# A nanobody against a flavin reductase-like protein

A tryptophan on a β-strand, near a loop proline, marks this site on a flavin reductase-like domain-containing protein from Corynebacterium.

Target: MTMREEVTSAQLRSAAGMFPSGVTVVTTRANGVDYGMTISAFASLSLEPAMVMVSIESTSHTLPHLAPGKPIAVSVLSDVQLEHAVQFARHVDDRFAGVPIRREGPADVPVLEQAAAYFVGTVADWAQGGDHTIVTILVEDCGVDVTREPLHYHQGRLS

Starting nanobody: QWQLVESGGGLVQAGGSLRLSCTASGFPFSINTMGWYRQTAGNEREWVAFINSSGTTFYADSVKGRFTISRDNAKNTVYLQMNSLKPEDTAVYYCAAVVIGKRRANQYWGQGTPVTVSS

Computed backbone of the complex, before any changes:
């Protein structure tokens, strides 16, 4: 049997990109400091109990602040938040600069005000997924802004 | 009502080892993620290690390769084996559990066990 070639990152990215998705910003607050990062790897997980999940690079500087039991929010970005999607994906001094937020829960976790939808909860668990960590979230509050259209991510393009 | 009780802390010289234990009562231990945090004066608790119900382990970068978390579901006990201890490992160590309810996830803590590492 001839050893078949490995799937390349480019090949995987090309195929995965054919699946349209939204874009989220995952946030938390620890030691008086806000943390956040752009994540497109978001999915609903469970209805009872209410759960969602995100997949985060295991080397992310935000991940240590999302340990099980920590507060977390997920903002589903709207079509007026393309610049926020880029800002939370970059290494900059202050990812929250100029970004309207409100505070939620007893831990004052930031939620992006212009979002099309939001989830607020507590990290339930971590699971290993190769070079990523799957973070599962018990949803304690969520909502939609029916006046907002979601930002789309498809084939590497935001719209 | 359920409880977490830590033991095994103490004074140890740098390079030494300690094994912490945490025994849980009053809840279904085997399905909960268990972990250890530590706290120094004037600081918030920082996570050290977690072990989920399937036995997958996670470690903070500062302790990888030196600390090992394990669980014994028959004894409702989680352990932290601490090797190659350094003075910066000095802290109060807390056992933690995350309990997933229908509407809330709550984090529960033990009373803490102090660890002092002398140079």
């Amino acid at each position: 049997m001839t050893m078949r070639e490995e799937v390349t990152s480019a090949q995987l990215r090309s195929a995965a990109g054919m699946f349209p998705s939204g874009v989220t910003v995952v946030t938390t607050r620890a030691n008086g400091v806000d943390y956040g990062m752009t994540i497109s790897a978001f999915a609903s997980l469970s209805l009872e109990p209410a759960m969602v999940m995100v997949s985060i690079e295991s080397t992310s500087h935000t991940l240590p602040h999302l340990a099980p039991g920590k507060p977390i929010a997920v903002s589903v970005l709207s079509d007026v938040q393309l610049e926020h999607a880029v800002q939370f994906a970059r290494h900059v001094d202050d990812r929250f600069a100029g970004v309207p937020i409100r505070r939620e829960g007893p831990a004052d976790v930031p939620v992006l005000e212009q979002a099309a939808a939001y989830f607020v909860g507590t990290v339930a668990d971590w699971a290993q997924g190769g070079d990523h960590t799957i973070v599962t979230i018990l949803v304690e509050d969520c909502g939609v802004d029916v006046t907002r259209e979601p930002l789309h991510y498809h084939q590497g393009r935001l719209s | 009502q359920w409880q977490l009780v830590e033991s095994g802390g103490g004074l140890v010289q740098a390079g030494g080892s300690l094994r912490l234990s945490c025994t849980a009562s009053g809840f279904p231990f085997s399905i909960n993620t268990m972990g250890w945090y530590r706290q120094t004066a004037g600081n918030e608790r920082e996570w050290v290690a977690f072990i989920n119900s399937s036995g997958t382990t996670f470690y903070a970068d500062s302790v990888k390769g030196r600390f090992t978390i394990s669980r014994d579901n028959a004894k409702n006990t989680v352990y932290l084996q601490m090797n190659s201890l350094k003075p910066e490992d000095t802290a109060v160590y807390y056992c933690a559990a995350v309990v997933i309810g229908k509407r809330r996830a709550n984090q529960y803590w033990g009373q803490g066990t102090p660890v002092t590492v002398s140079s």

The structures here are modelled, so every effect on binding is a prediction, not a measurement. Numbering is sequential along each chain, and residues belong to the nanobody unless marked as the target's.

Initially, T33, F50 and V98 surround target P68, while W47 and F58 meet target W126. In CDR3, I100 and A105 lie against target L138. Each candidate is compared with the baseline, the best design so far.

## I100V, G101T and R103E

Should I expect these substitutions to leave binding intact, or change it? The prediction is a large change for the worse. Beforehand, I100 rests on target A124 and L138, while G101 and R103 only graze the surface. The candidate has no reliable pose, so contacts cannot identify the cause.

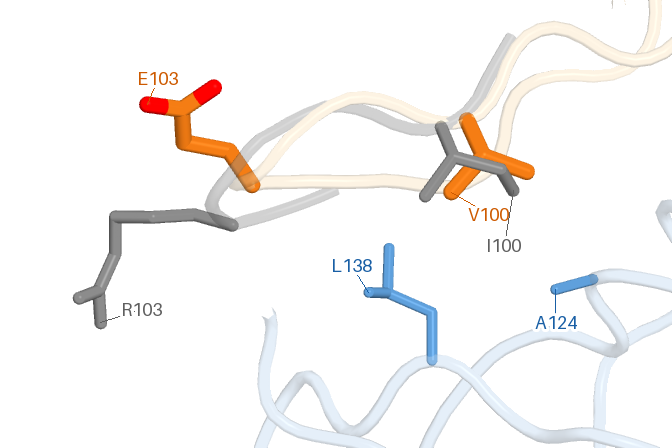
I100V and R103E with target A124 and L138 (old side chains gray, new orange, target blue). Dashes in these pictures mark polar contacts in a single prediction; the description keeps to bonds found in a majority of the models.

## F50L and R104D

What happens to binding in this variant? It likely drops sharply. In CDR2, leucine keeps target P68 but trades target A67 for W126, and N52 loses its hydrogen bond to the target W126 backbone. Losing the ring may unsettle CDR2, though the peripheral charge reversal at 104 could contribute.

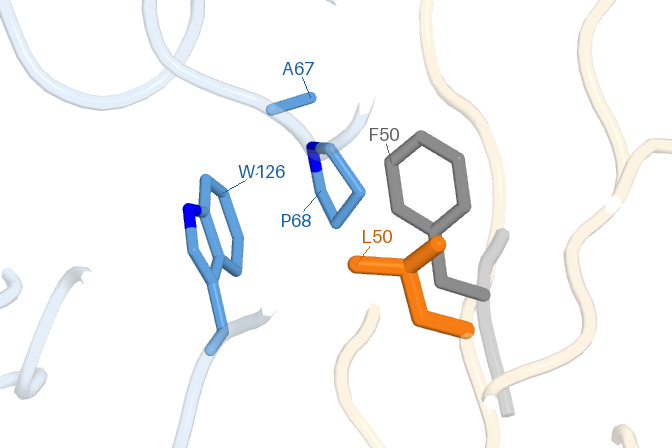
F50L with target A67, P68 and W126.

## I31T, K102R and A105V

If I introduce these three, what happens to binding? Predicted binding increases, and this becomes the baseline. R102 forms a salt bridge with target E48, which lysine only brushes. The larger V105 adds target A124 to its contacts with target T122 and L138. Either gain may outweigh a lost Q107 hydrogen bond; position 31 makes no lasting contact.

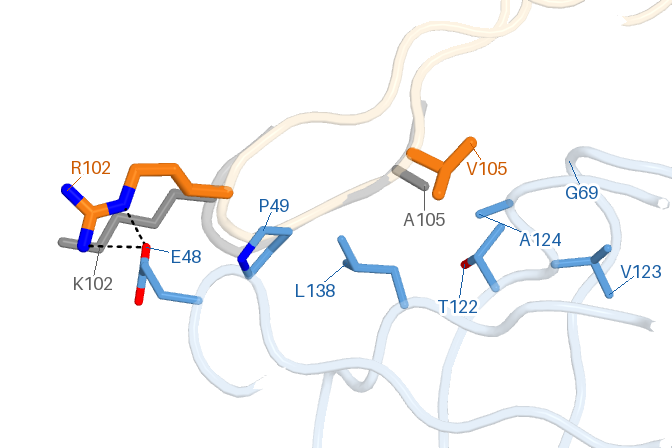
A105V and K102R with target E48, T122, A124 and L138.

## T56P and V98P

Should I expect two prolines to change binding? Yes, likely for the worse. P56 packs more closely on target Q128, and P98 retains target P68. The contacts do not explain the decline, though proline may strain either loop.

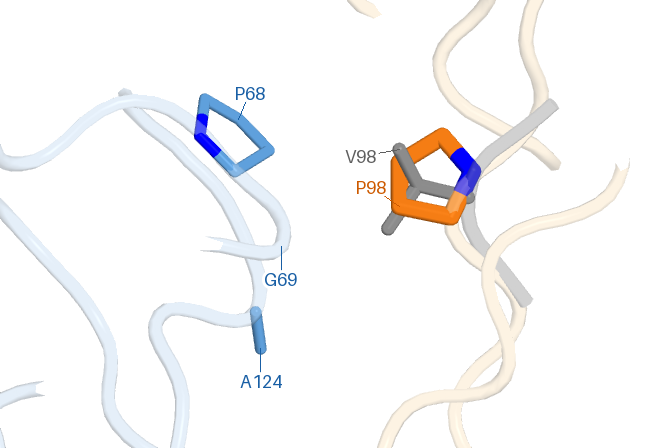
V98P with target P68, G69 and A124.

## T33H and F58M

What happens to binding in this candidate? It likely goes down. Histidine moves position 33's hydrogen bond from target D125 to the target A124 backbone. Flexible methionine keeps target W126 but exchanges target A127 for Q128 and T133. W47 and N52 lose their bonds to the target backbone, which new contacts apparently fail to offset.

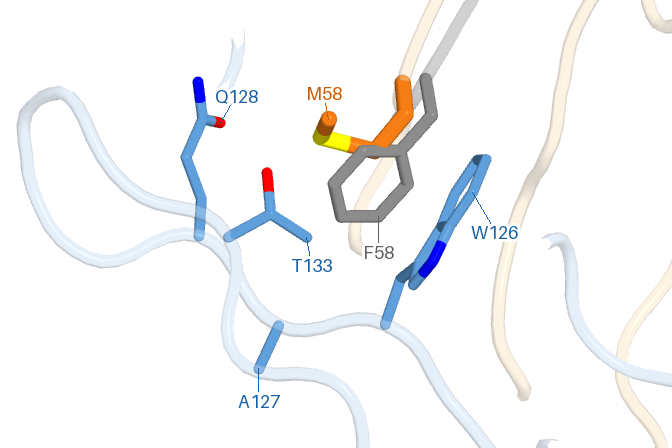
F58M with target W126, A127, Q128 and T133.

## G101A and R102F

Suppose I introduce this pair: what happens? Predicted binding decreases greatly, leaving no dependable pose. Phenylalanine cannot replace the salt bridge to target E48, and alanine may restrict a loop shape that glycine allows.

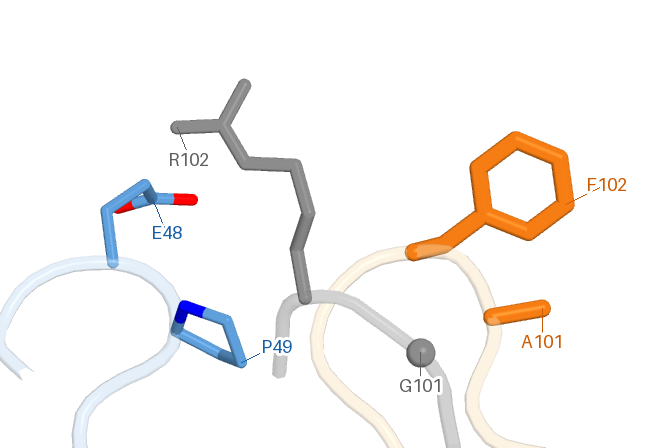
R102F and G101A with target E48 and P49.

## T33V and T56S

Will these substitutions leave binding intact? Predicted binding stays about the same, so neither is kept. Valine gives up threonine's hydrogen bond to target D125 and leans on target P68. N52 now bonds to that aspartate, perhaps compensating. Position 56 loses only a glancing contact with target Q128.

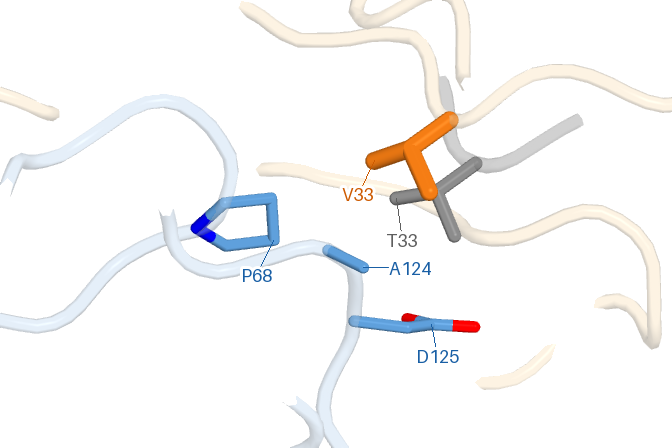
T33V with target P68, A124 and D125.

## F50Y, V98N and Q107L

What happens to binding in this variant? It likely falls steeply, and no convincing pose emerges. The three original residues cover the target's A67–G69 stretch. Adding polar groups at 50 and 98 may suit the nonpolar target P68 poorly, but Q107L could also matter.

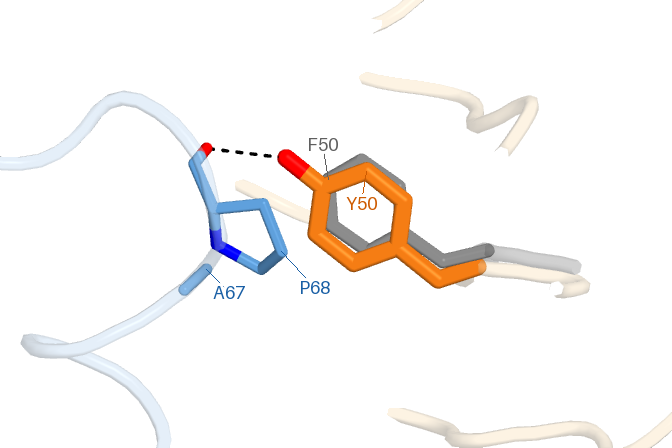
F50Y with target A67 and P68.

## T33R and V98W

If I introduce these larger residues, what happens? Predicted binding decreases. Arginine turns the hydrogen bond with target D125 into a salt bridge, and tryptophan stays on target P68, but W47 loses its bond to the target P64 backbone. The added bulk may shift the nanobody.

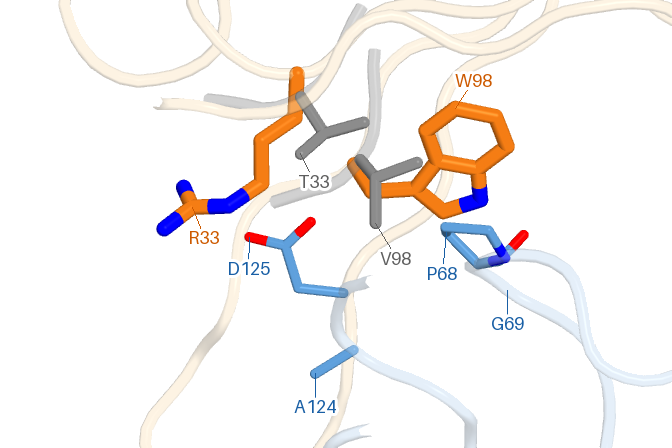
V98W and T33R with target P68, G69, A124 and D125.

## R102V and R103Y

Should I expect replacing both arginines to change binding? Yes, likely much for the worse, with no trustworthy pose. R103 only skims target L138 and E140, whereas R102 pairs with target E48. Removing two positive charges near these glutamates is a plausible cause.

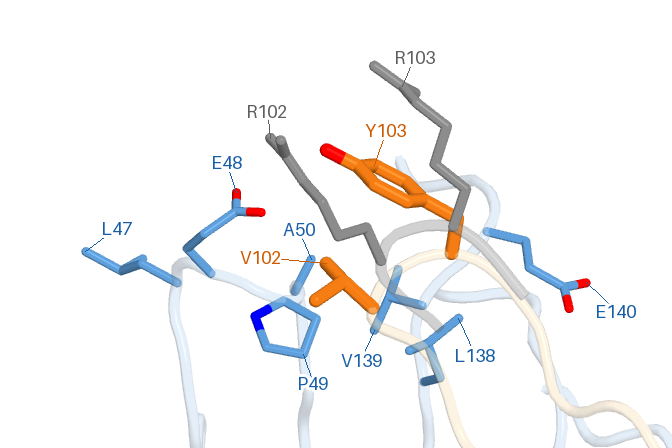
R102V and R103Y, overlaid on the baseline pose, with target E48, L138 and E140.

## I100P, R102K and V105A

What happens to binding in this candidate? It likely goes far down. P100 and A105 both lose target A124, A105 also loses target L138, and K102 forfeits the salt bridge to target E48. CDR3's hold appears to loosen at all three positions.

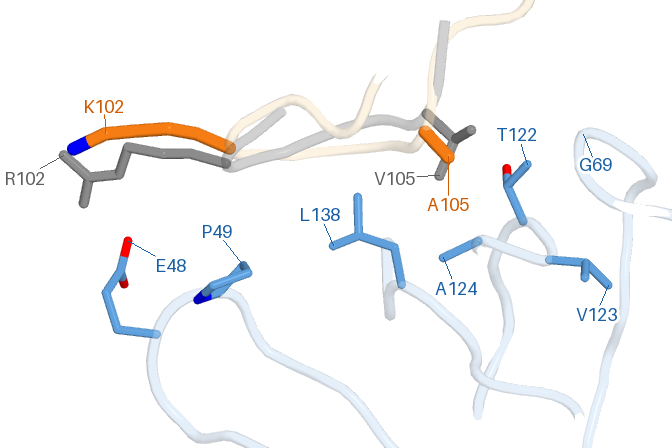
V105A and R102K with target E48, T122, A124 and L138.

## F58L and I100V

Suppose I trim these side chains: what happens? Predicted binding decreases. V100 retains target A124, while L58 keeps target W126 but loses target A127. W47's bond to target P64 also disappears. The missing aromatic ring is a reasonable suspect, though it is not tested alone.

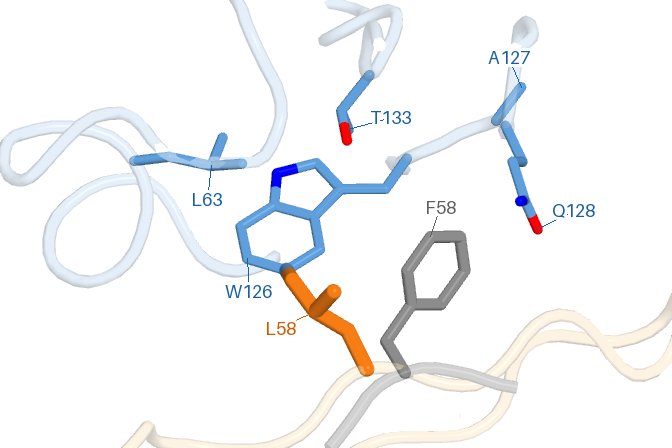
F58L with target W126, A127 and Q128.

## N52I, F58L and V105W

Will this trio leave binding intact? No, it is predicted to be far weaker, without a reliable pose. Isoleucine cannot make asparagine's side-chain hydrogen bond to target W126, and leucine removes the ring beside it. Tryptophan may also crowd valine's place among target T122, A124 and L138.

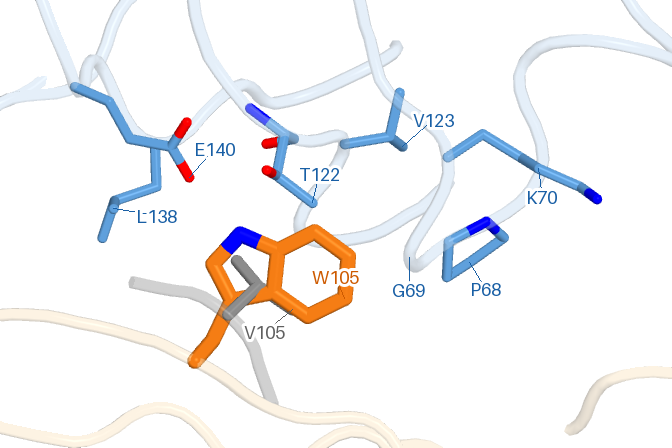
V105W, overlaid on the baseline pose, with target T122, V123 and L138.

## F50W and V98G

What happens to binding in this variant? It likely drops sharply, and the pose becomes uncertain. F50 and V98 both press against target P68. Enlarging one side chain and deleting the other probably spoils that fit.

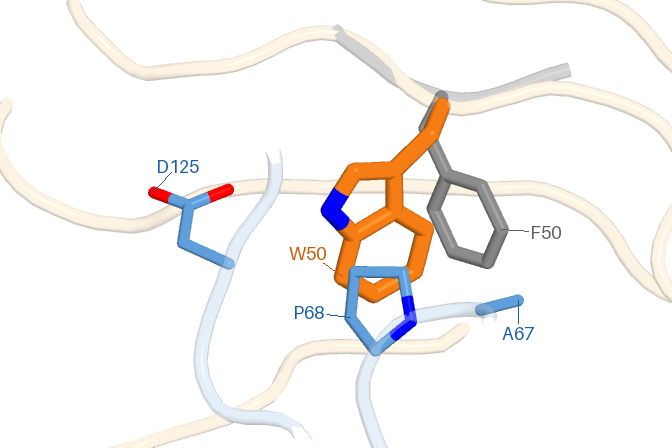
F50W with target A67, P68 and D125.

## T33V and I100V

If I introduce both valines, what happens? Predicted binding increases, giving a new baseline. V33 exchanges the bond to target D125 for nonpolar contact with target P68, and V100 keeps target A124. The S53 backbone now bonds to target D125, and E44 to target N31. Both substitutions appear earlier in candidates that bring no gain, so their companions seem to matter.

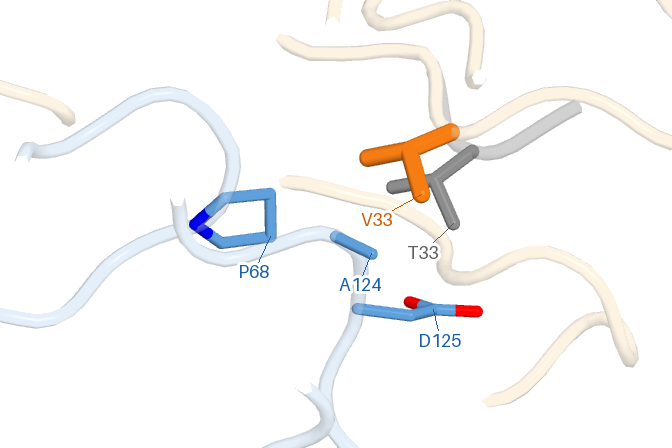
T33V with target P68, A124 and D125.

## N52D, S53T and V100L

Should I expect these substitutions to change binding? Yes, likely much for the worse, with no credible pose. In the baseline, N52 bonds to target W126, S53 bonds to target D125, and V100 touches target A124. D52 may repel the target's aspartate, while threonine's extra methyl may disturb the hydrogen bonds.

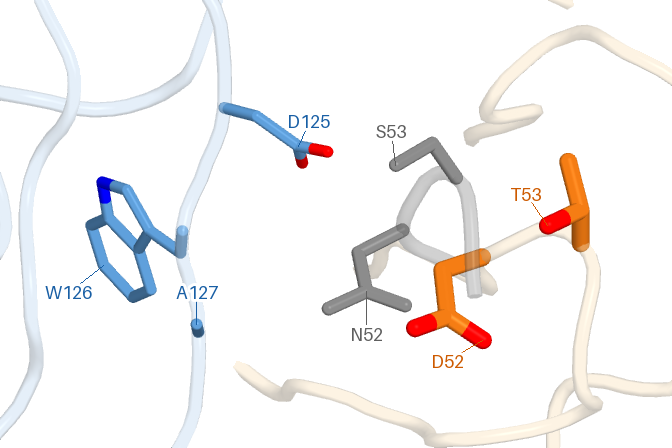
N52D and S53T, overlaid on the baseline pose, with target D125, W126 and A127.

## N32A and V100L

What happens to binding in this candidate? It likely goes up, and both substitutions are kept. The longer leucine leaves target A124 for the hydrophobic target M51 and L138, while V98 and R102 gain packing. This may outweigh the lost E44 and S53 hydrogen bonds. Position 32 has no lasting contact, but could act indirectly. Leucine alone thus seems unlikely to explain the previous candidate's decline.

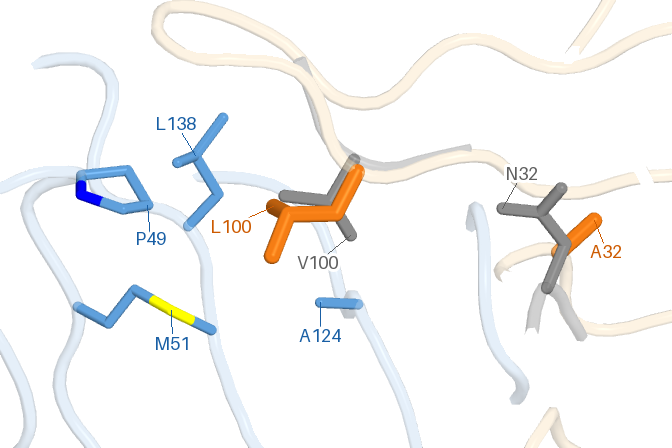
V100L and N32A with target P49, M51, A124 and L138.

## What this target wants

The best design carries I31T, N32A, T33V, I100L, K102R and A105V. It is predicted to bind far better than the start, with a confidently modelled interface.

Final nanobody: QWQLVESGGGLVQAGGSLRLSCTASGFPFSTAVMGWYRQTAGNEREWVAFINSSGTTFYADSVKGRFTISRDNAKNTVYLQMNSLKPEDTAVYYCAAVVLGRRRVNQYWGQGTPVTVSS

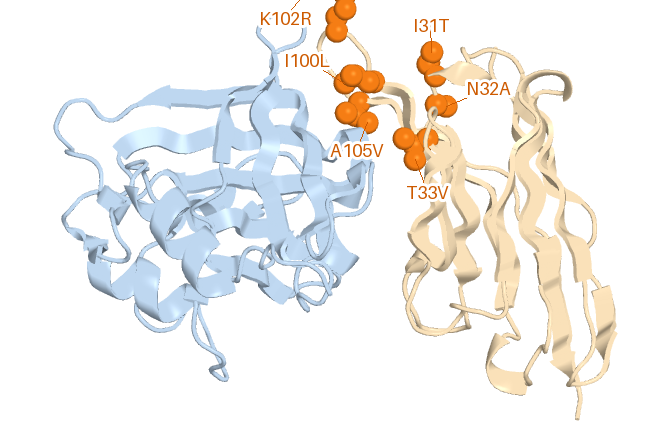
The final complex, with the target pale blue, the nanobody pale orange and substituted side chains as orange spheres.

The predictions favor nonpolar cover for target P68 from V33, F50 and V98, and aromatic rings at 47, 50 and 58 against target W126. W47 and a neutral N52 add hydrogen bonds to the target backbone. In CDR3, they favor leucine at 100 against target M51 and L138, valine at 105 against target T122, A124 and L138, and arginine at 102 opposite target E48.

They disfavor candidates that replace F50, F58 or V98, remove R102, add loop prolines, place an acid near target D125, or put bulky residues at 33 or 105. Because every candidate combines substitutions, each single-position preference remains an inference.